A tryptophan on a β-strand is the most distinctive residue of this site on a bacterial protein of the cold-shock DNA-binding family. It shares the surface with phenylalanines and a histidine, bordered by loops that carry lysines. The binder was a 119-residue nanobody.

Target sequence: MWFTAVNDTRQKIRRAPASNKEYTVAQGTVKWFNAEKGFGFIAVDGGQDVFVHYTAIQMEGYKTLDQNQRVEFEIVQGQKGPQADAVRPLSS

Starting nanobody sequence: QVQLQESGGGLVQSGGSLRLSCAASRNNDNILEFGWYRQAPGNQRELVASIILEVFIDYVDSVKGRFTISRDIAENTVYLQMNSLNPEDTAVYYCKGSNFEGPREEDYWGKGTQVTVSS

A model of the two together, with the target as the first chain:
Amino acid sequence: MWFTAVNDTRQKIRRAPASNKEYTVAQGTVKWFNAEKGFGFIAVDGGQDVFVHYTAIQMEGYKTLDQNQRVEFEIVQGQKGPQADAVRPLSS
Amino acid sequence: QVQLQESGGGLVQSGGSLRLSCAASRNNDNILEFGWYRQAPGNQRELVASIILEVFIDYVDSVKGRFTISRDIAENTVYLQMNSLNPEDTAVYYCKGSNFEGPREEDYWGKGTQVTVSS
Repeated sequence: MWFTAVNDTRQKIRRAPASNKEYTVAQGTVKWFNAEKGFGFIAVDGGQDVFVHYTAIQMEGYKTLDQNQRVEFEIVQGQKGPQADAVRPLSS
Repeated sequence: QVQLQESGGGLVQSGGSLRLSCAASRNNDNILEFGWYRQAPGNQRELVASIILEVFIDYVDSVKGRFTISRDIAENTVYLQMNSLNPEDTAVYYCKGSNFEGPREEDYWGKGTQVTVSS
């Protein structure tokens, strides 16, 4: 009954700052992409779906993706959740 | 069932400012894109500004630098700040929300709010 007070001197656990420039390279399959609107979603291998905007696609000419296309990309944190960046087709 | 309600329209002198608001009633989490459209009498409805999530923004050239679209997710509201208004901006302004079930787009329209710019 006397295990007291010392618990109150423990520092608060500080949340480590998250870096928006995380270098996690991921692979996934394009779930869908609406070419007229310029956005869609990628099903990440072993992860949750991520949003992709056409401005994140590293491609010459018209930037678009096809359903079931295999892609490589970076995951960055957006205000409404994770987003894909540096999206490019997988060569094989 | 989403309902969109515009407000903030009215009569303003040339060079003036208005701020339009578009409140969504519910199911806002499924709406990925909002847009402001306008229609003058006898013309087709035209896009003015669009916003995807809260960060991917586009404008028609005639309003760039004068109009600003923004979204407040917590208030479930989209705004259009209109500055340096001129008579050619006179129209009924409509809010559009777009839900996506996969690639399939489902659109919701507000009833519109009148903006009139006098010379």

All structures and binding outcomes were computed, and none was measured. Residues are numbered sequentially along each chain, without an antibody numbering scheme. Every substitution was made in the nanobody, and each trial was compared with the working design, the best one up to that point.

## Trial 1: V55E/N99Y

V55 in CDR2 only grazed target Q83, and N99 in CDR3 had no stable contact. Predicted binding was improved, and both substitutions entered the working design. E55 formed hydrogen bonds to target Q83 and the backbone of target Q79, whereas Y99 stayed clear of the target. A carboxylate can accept hydrogen bonds that valine cannot, which makes E55 the likelier source of the gain, although it was not tested alone.

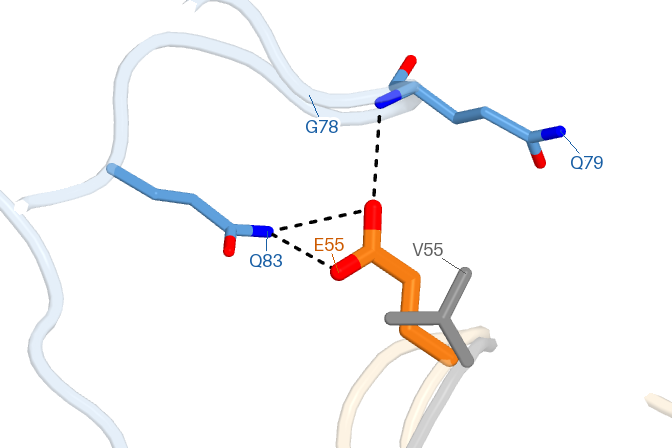
V55E beside target G78, Q79 and Q83, with the old side chain in gray, the new one in orange and target residues in blue. Dashes in these pictures mark polar contacts in a single prediction; the text goes by what most predictions agree on, which may be fewer bonds.

## Trial 2: L53N

L53 in CDR2 rested against target F51 and K80. With asparagine there, predicted affinity rose, and the substitution was kept. N53 touched the same residues, but its surroundings shifted. Binder D29 gained a backbone hydrogen bond with target K80, binder E55 settled against target Q79, and binder R71 was no longer close to the like charge of K80. The benefit may have come from this better fit around the target loop.

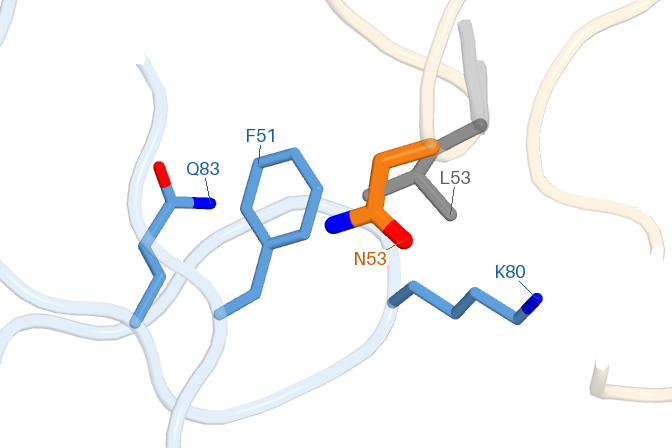
L53N with target F51, K80 and Q83.

## Trial 3: E54G/I57T/R104T

E54 in CDR2 lay against target K80, while I57 and R104 had no lasting contacts. The variant outperformed the working design in silico and replaced it. G54 only skimmed target Q79 and K80, and neither threonine engaged the target. Framework residue I73 came to rest against K80, although binder R71 again approached that positive charge. Glycine may have eased the CDR2 turn, but the contacts did not clearly explain the gain or assign it to one substitution.

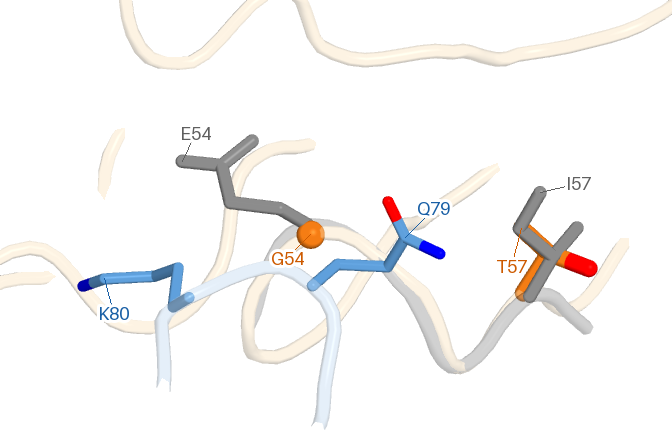
E54G and I57T, with target Q79 and K80.

## Trial 4: F56Q/G102Q/P103Y

F56 in CDR2 sat against target F51, H53 and Q83. In CDR3, G102 brushed target W32, while P103 lay against W32 and made a backbone hydrogen bond to target N34. The combination was predicted to be strongly deleterious and was discarded. The variant could not be placed reliably on the target, so its contacts were unknown. Losing an aromatic ring and reshaping a glycine-proline segment may have disturbed both sides of the interface at once.

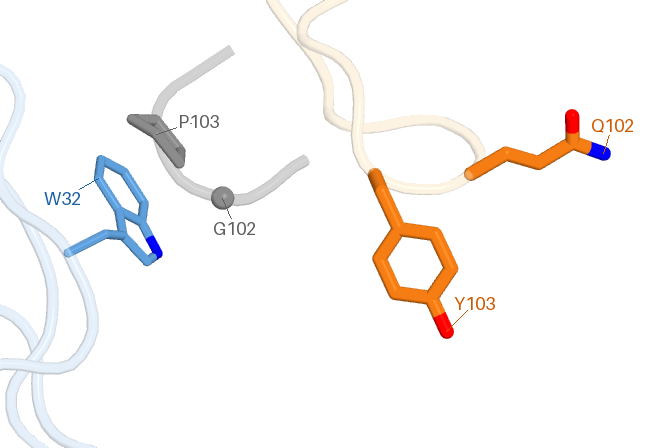
G102Q and P103Y near target W32, with the variant laid onto the earlier design's pose.

## Trial 5: F100W

F100 in CDR3 was nestled against target W32, K37 and F39. Tryptophan was predicted to be neutral, and phenylalanine stayed. W100 kept those partners and also reached target N34, but binder L32 lost contact with target W32, and binder P103 lost its hydrogen bond. The site appeared to accept a larger aromatic ring, with the added contact offset by losses nearby.

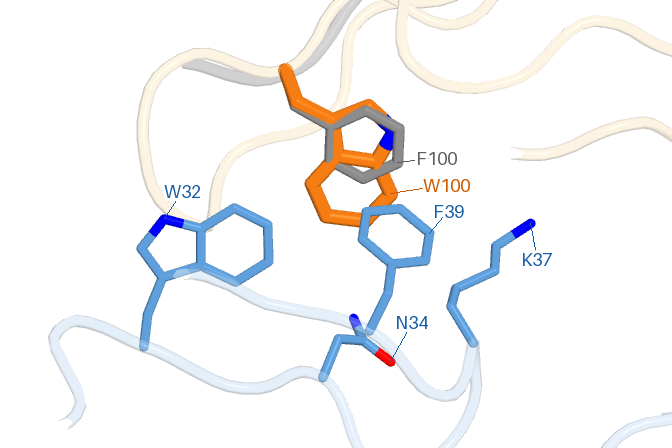
F100W with target W32, N34, K37 and F39, the old binder laid onto the new pose.

## Trial 6: Y99T

Y99 in CDR3 made no persistent contact with the target. Predicted binding was essentially unchanged with threonine, so Y99 remained. T99 did not engage the target either. This indifference supported the inference that E55 had supplied the gain in trial 1.

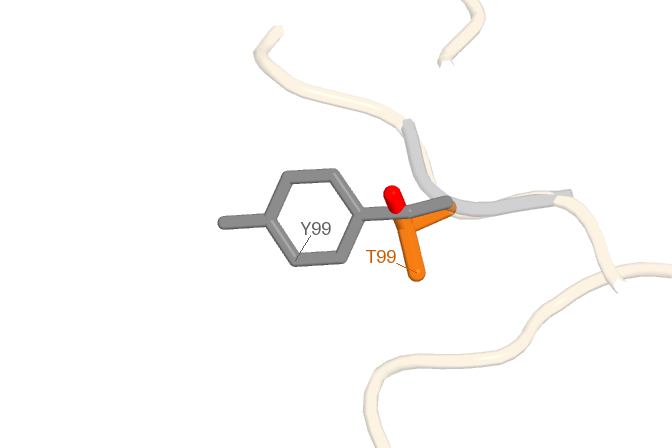
Y99T, with no target residue close enough to be drawn.

## Trial 7: F56L/G102Y

F56 contacted target F51, H53 and Q83, and G102 lightly touched target W32. Predicted affinity fell sharply, and neither substitution was kept. L56 held on to F51 and H53 but not Q83. Y102 lay against W32 and reached target Q67, with which it formed a hydrogen bond. However, binder P103 lost its contacts with W32 and target N34, and binder E33 no longer rested against target K37. Both the missing phenyl ring and a disturbed CDR3 could have contributed.

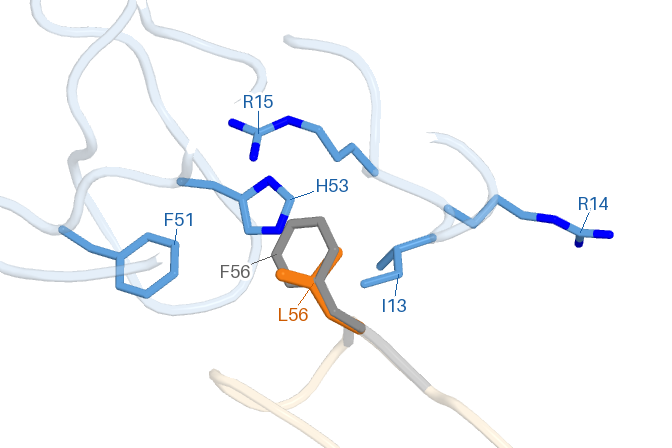
F56L with target I13, R14, R15, F51 and H53, the old binder laid onto the new pose.

## Trial 8: L32F

L32 in CDR1 fitted against the target's aromatic cluster of W32, F39 and F41. The phenylalanine variant was expected to be a weaker binder and was set aside. F32 retained the target's F39 and F41 but lost W32. A flat, rigid ring probably matched this space less well than branched leucine, even though both are hydrophobic.

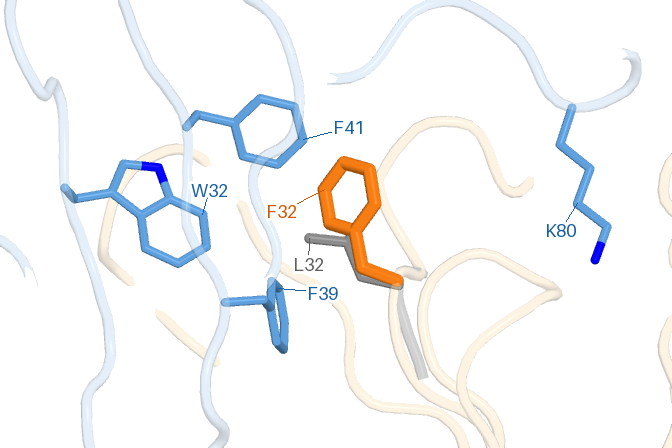
L32F with target W32, F39, F41 and K80.

## Trial 9: F100R

The ring of F100 lay against target W32, K37 and F39. With arginine in its place, predicted binding was greatly reduced, and the working design stood. R100 touched target W32, N34 and F39 but not K37. Binder L32 lost target W32 and binder P103 lost its hydrogen bond, but both had also happened with the neutral F100W. The likelier cause was therefore the exchange of an aromatic ring for a positive charge near a target lysine.

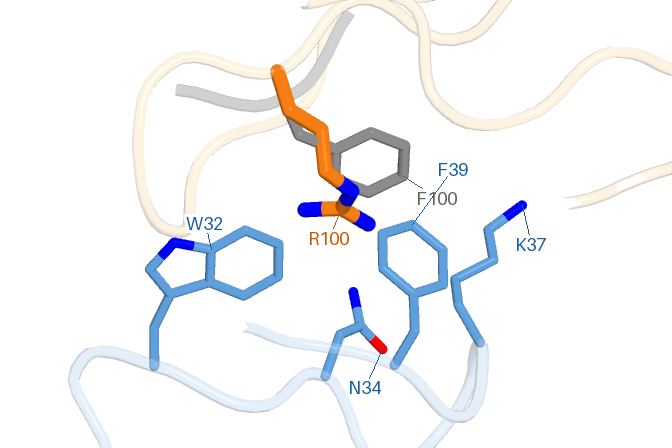
F100R with target W32, N34, K37 and F39.

## Trial 10: D29S/N53D

D29 in CDR1 made a backbone hydrogen bond with target K80, and N53 touched target F51 and K80. The variant underperformed in silico and was not adopted. S29 preserved the hydrogen bond and D53 had the same neighbors as before, so the contacts did not account for the decline. Placing a carboxylate against the ring of F51 may have been costly, as may removing the acidic side chain at position 29.

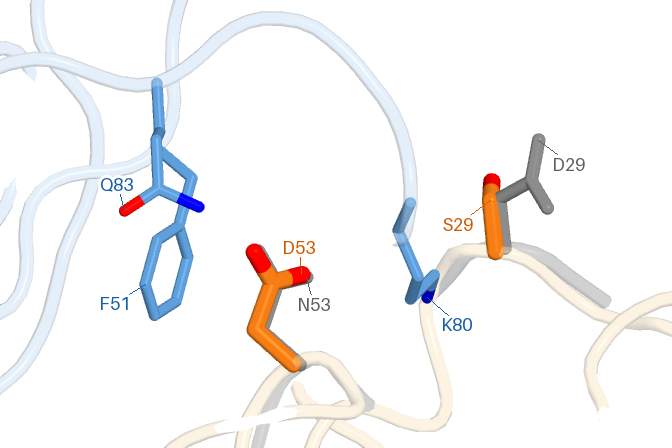
D29S and N53D with target F51, K80 and Q83.

## Trial 11: F56T/E105D

F56 spanned target F51, H53 and Q83, while E105 in CDR3 formed a salt bridge with target K37. This variant was expected to be a much weaker binder and was dropped. T56 reached only H53. D105 merely grazed target N34 and K37, without a salt bridge, and binder E33 no longer lay against K37. Both new side chains seemed too short to reach the former partners, and their separate costs could not be resolved.

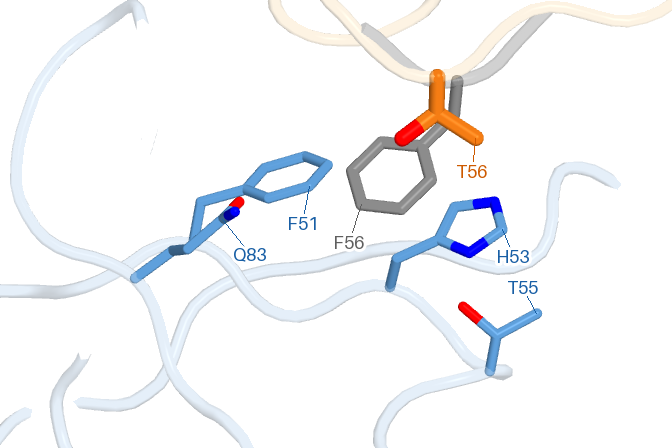
F56T with target F51, H53, T55 and Q83.

## Trial 12: G102Y

G102, which lightly touched target W32, was this time changed alone. Tyrosine was predicted to be deleterious, and glycine was retained. Y102 lay against W32 and hydrogen-bonded to target Q67, but binder P103 again lost W32 and target N34, and binder E33 lost its close fit against target K37. The bulky ring apparently made its contacts at the expense of more useful ones. The decline was smaller than in trial 7, suggesting that F56L had added a cost of its own.

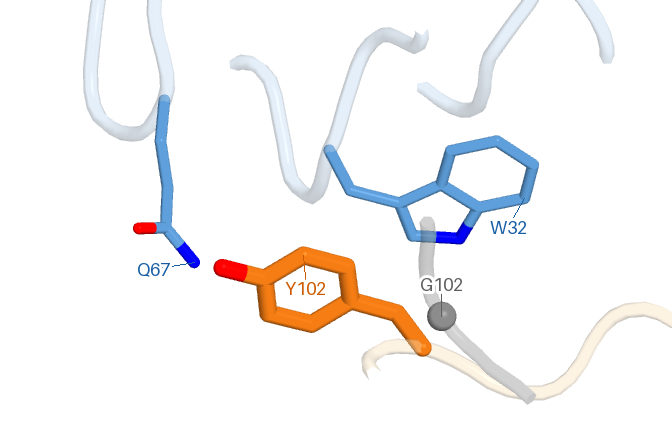
G102Y with target W32 and Q67.

## Trial 13: G54S/F56L/G102T

G54 skimmed target Q79 and K80, F56 contacted target F51, H53 and Q83, and G102 brushed target W32. The variant underperformed the working design in silico by a wide margin and was rejected. S54 and T102 remained as peripheral as the glycines had been, whereas L56 kept only H53. Binder E55 gained contact with target G78, and binder E105 drew closer against target K37 as binder E33 loosened. The lost reach at position 56 was the most evident explanation, though replacing the glycines may also have strained the loops.

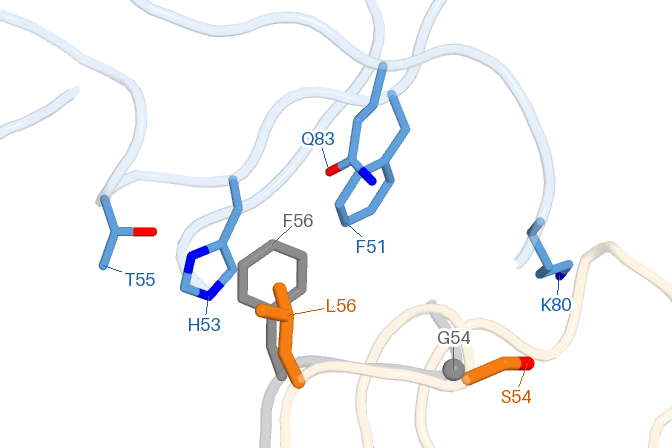
G54S and F56L with target F51, H53, T55, K80 and Q83.

## Trial 14: I31V/Y99E/E106T

I31 in CDR1 had only marginal contact with target K80, and Y99 and E106 in CDR3 had no regular partners. The set was predicted to be neutral and was not carried forward. V31 was similarly marginal, and E99 and T106 stayed off the target. These positions probably lay too far from the main contact surface for the changes in size and charge to matter much.

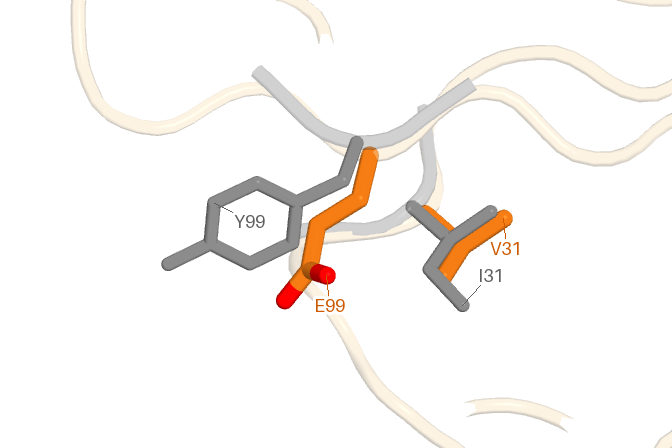
I31V and Y99E, with no target residue close enough to be drawn.

## Trial 15: N53M

N53 sat between target F51 and K80. Methionine left predicted binding about the same, so asparagine stayed. M53 touched both residues, while binder D29 lost its hydrogen bond with K80 and binder E33 eased away from target K37. Because a nonpolar side chain matched asparagine, polarity alone was unlikely to explain the gain in trial 2. Leucine's branched shape may simply have fitted less well.

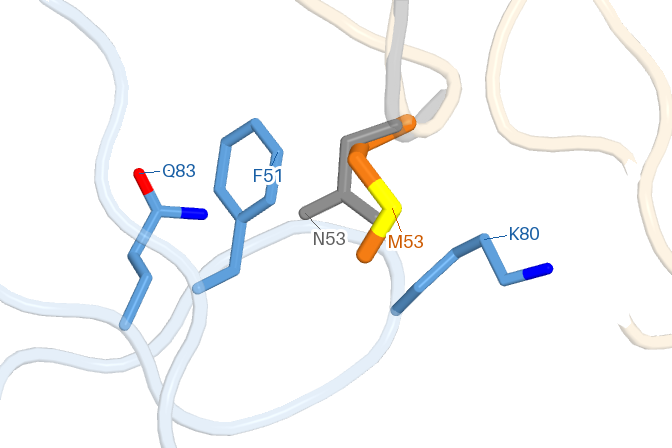
N53M with target F51, K80 and Q83.

## Trial 16: L32G

L32 filled the space against target W32, F39 and F41. Predicted affinity fell steeply with glycine, and leucine was kept. G32 had no sustained contact with the target. The losses extended across the interface, as binder F56 parted from target Q83 and binder P103 lost its hydrogen bond to target N34. Leucine thus appeared both to cover the aromatic cluster and to help seat the other loops.

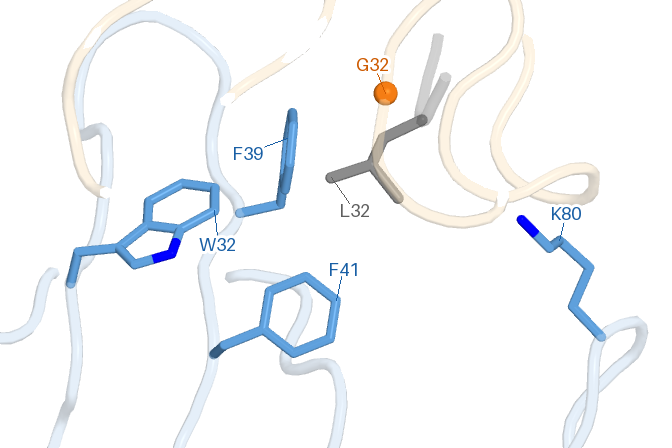
L32G with target W32, F39, F41 and K80.

## Trial 17: E105Y

E105 was paired with target K37 in a salt bridge. The tyrosine variant was expected to be a stronger binder and became the working design. Y105 lay against K37, which still had a salt bridge with binder E33. An aromatic ring can cover the hydrocarbon part of a lysine side chain, and this may have been worth more than another exposed charge pair.

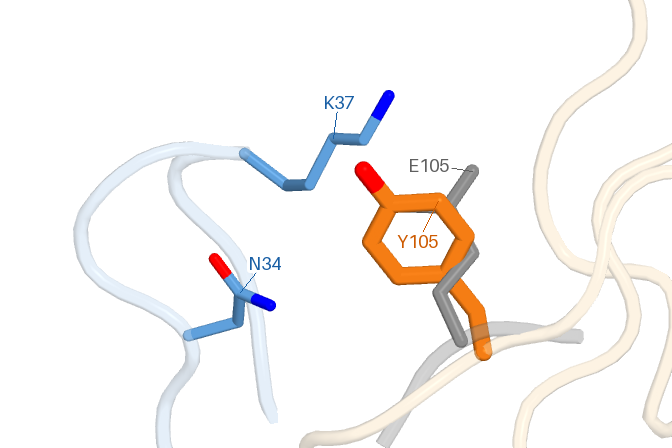
E105Y with target N34 and K37.

## Trial 18: F100L

F100 still contacted target W32, K37 and F39. Leucine was predicted to be highly deleterious and was not adopted. L100 kept W32 and F39 but lost K37, and binder L32 lost target W32. Hydrophobicity alone seemed insufficient here. Of the residues tried, only phenylalanine and tryptophan bridged the target's aromatic rings and its lysine.

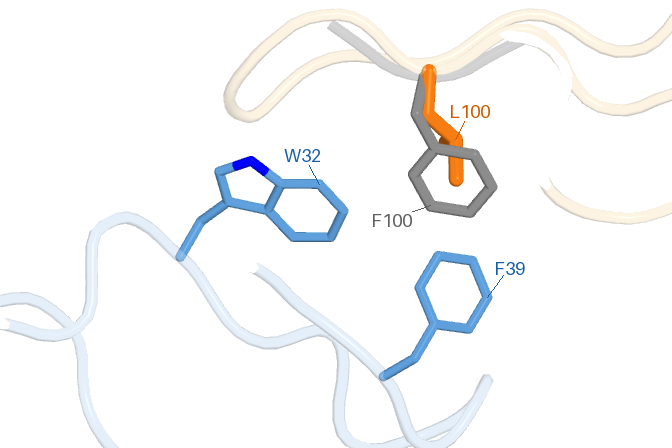
F100L with target W32 and F39, the old binder laid onto the new pose.

## The final design and the target's preferences

The best design came from trial 17 and carried L53N/E54G/V55E/I57T/N99Y/R104T/E105Y. It was expected to be a much stronger binder than the starting nanobody, and its interface was modelled with confidence.

Final nanobody sequence: QVQLQESGGGLVQSGGSLRLSCAASRNNDNILEFGWYRQAPGNQRELVASIINGEFTDYVDSVKGRFTISRDIAENTVYLQMNSLNPEDTAVYYCKGSYFEGPTYEDYWGKGTQVTVSS

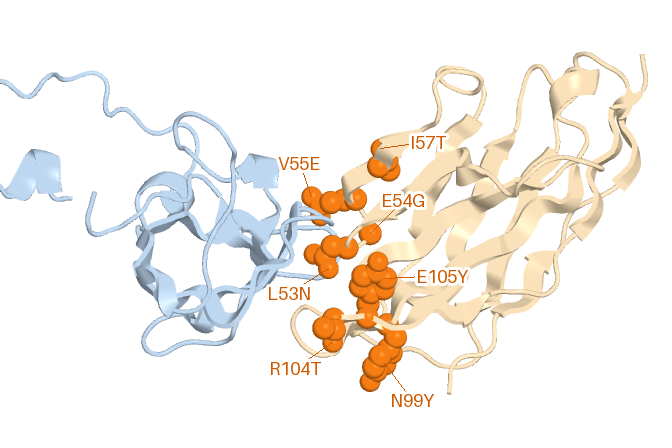
The whole final complex, with the target in pale blue, the binder in pale orange and the side chains that differ from the start as orange spheres.

The predictions favored close-fitting hydrophobic cover of the target's aromatic face. Binder position 32 preferred leucine against target W32, F39 and F41, and position 100 needed an aromatic ring spanning target W32, K37 and F39. Phenylalanine at 56 appeared important against target F51, H53 and Q83, since every variant lacking it fared far worse in silico, although all carried other substitutions. Binder I52, never varied, covered target F39 and F51, while binder G102 and P103 allowed a close approach to target W32 and N34.

At the rim, the predictions favored tyrosine at binder position 105 against target K37, alongside the salt bridge from binder E33. On the other side, they supported glutamate at 55 for hydrogen bonds to target Q79 and Q83, and asparagine or methionine at 53. Position 99 tolerated varied side chains.

The changes to avoid, by these predictions, were glycine or phenylalanine at binder position 32, arginine or leucine at 100, tyrosine at 102, and probably smaller side chains at 56 and the D29S/N53D pair.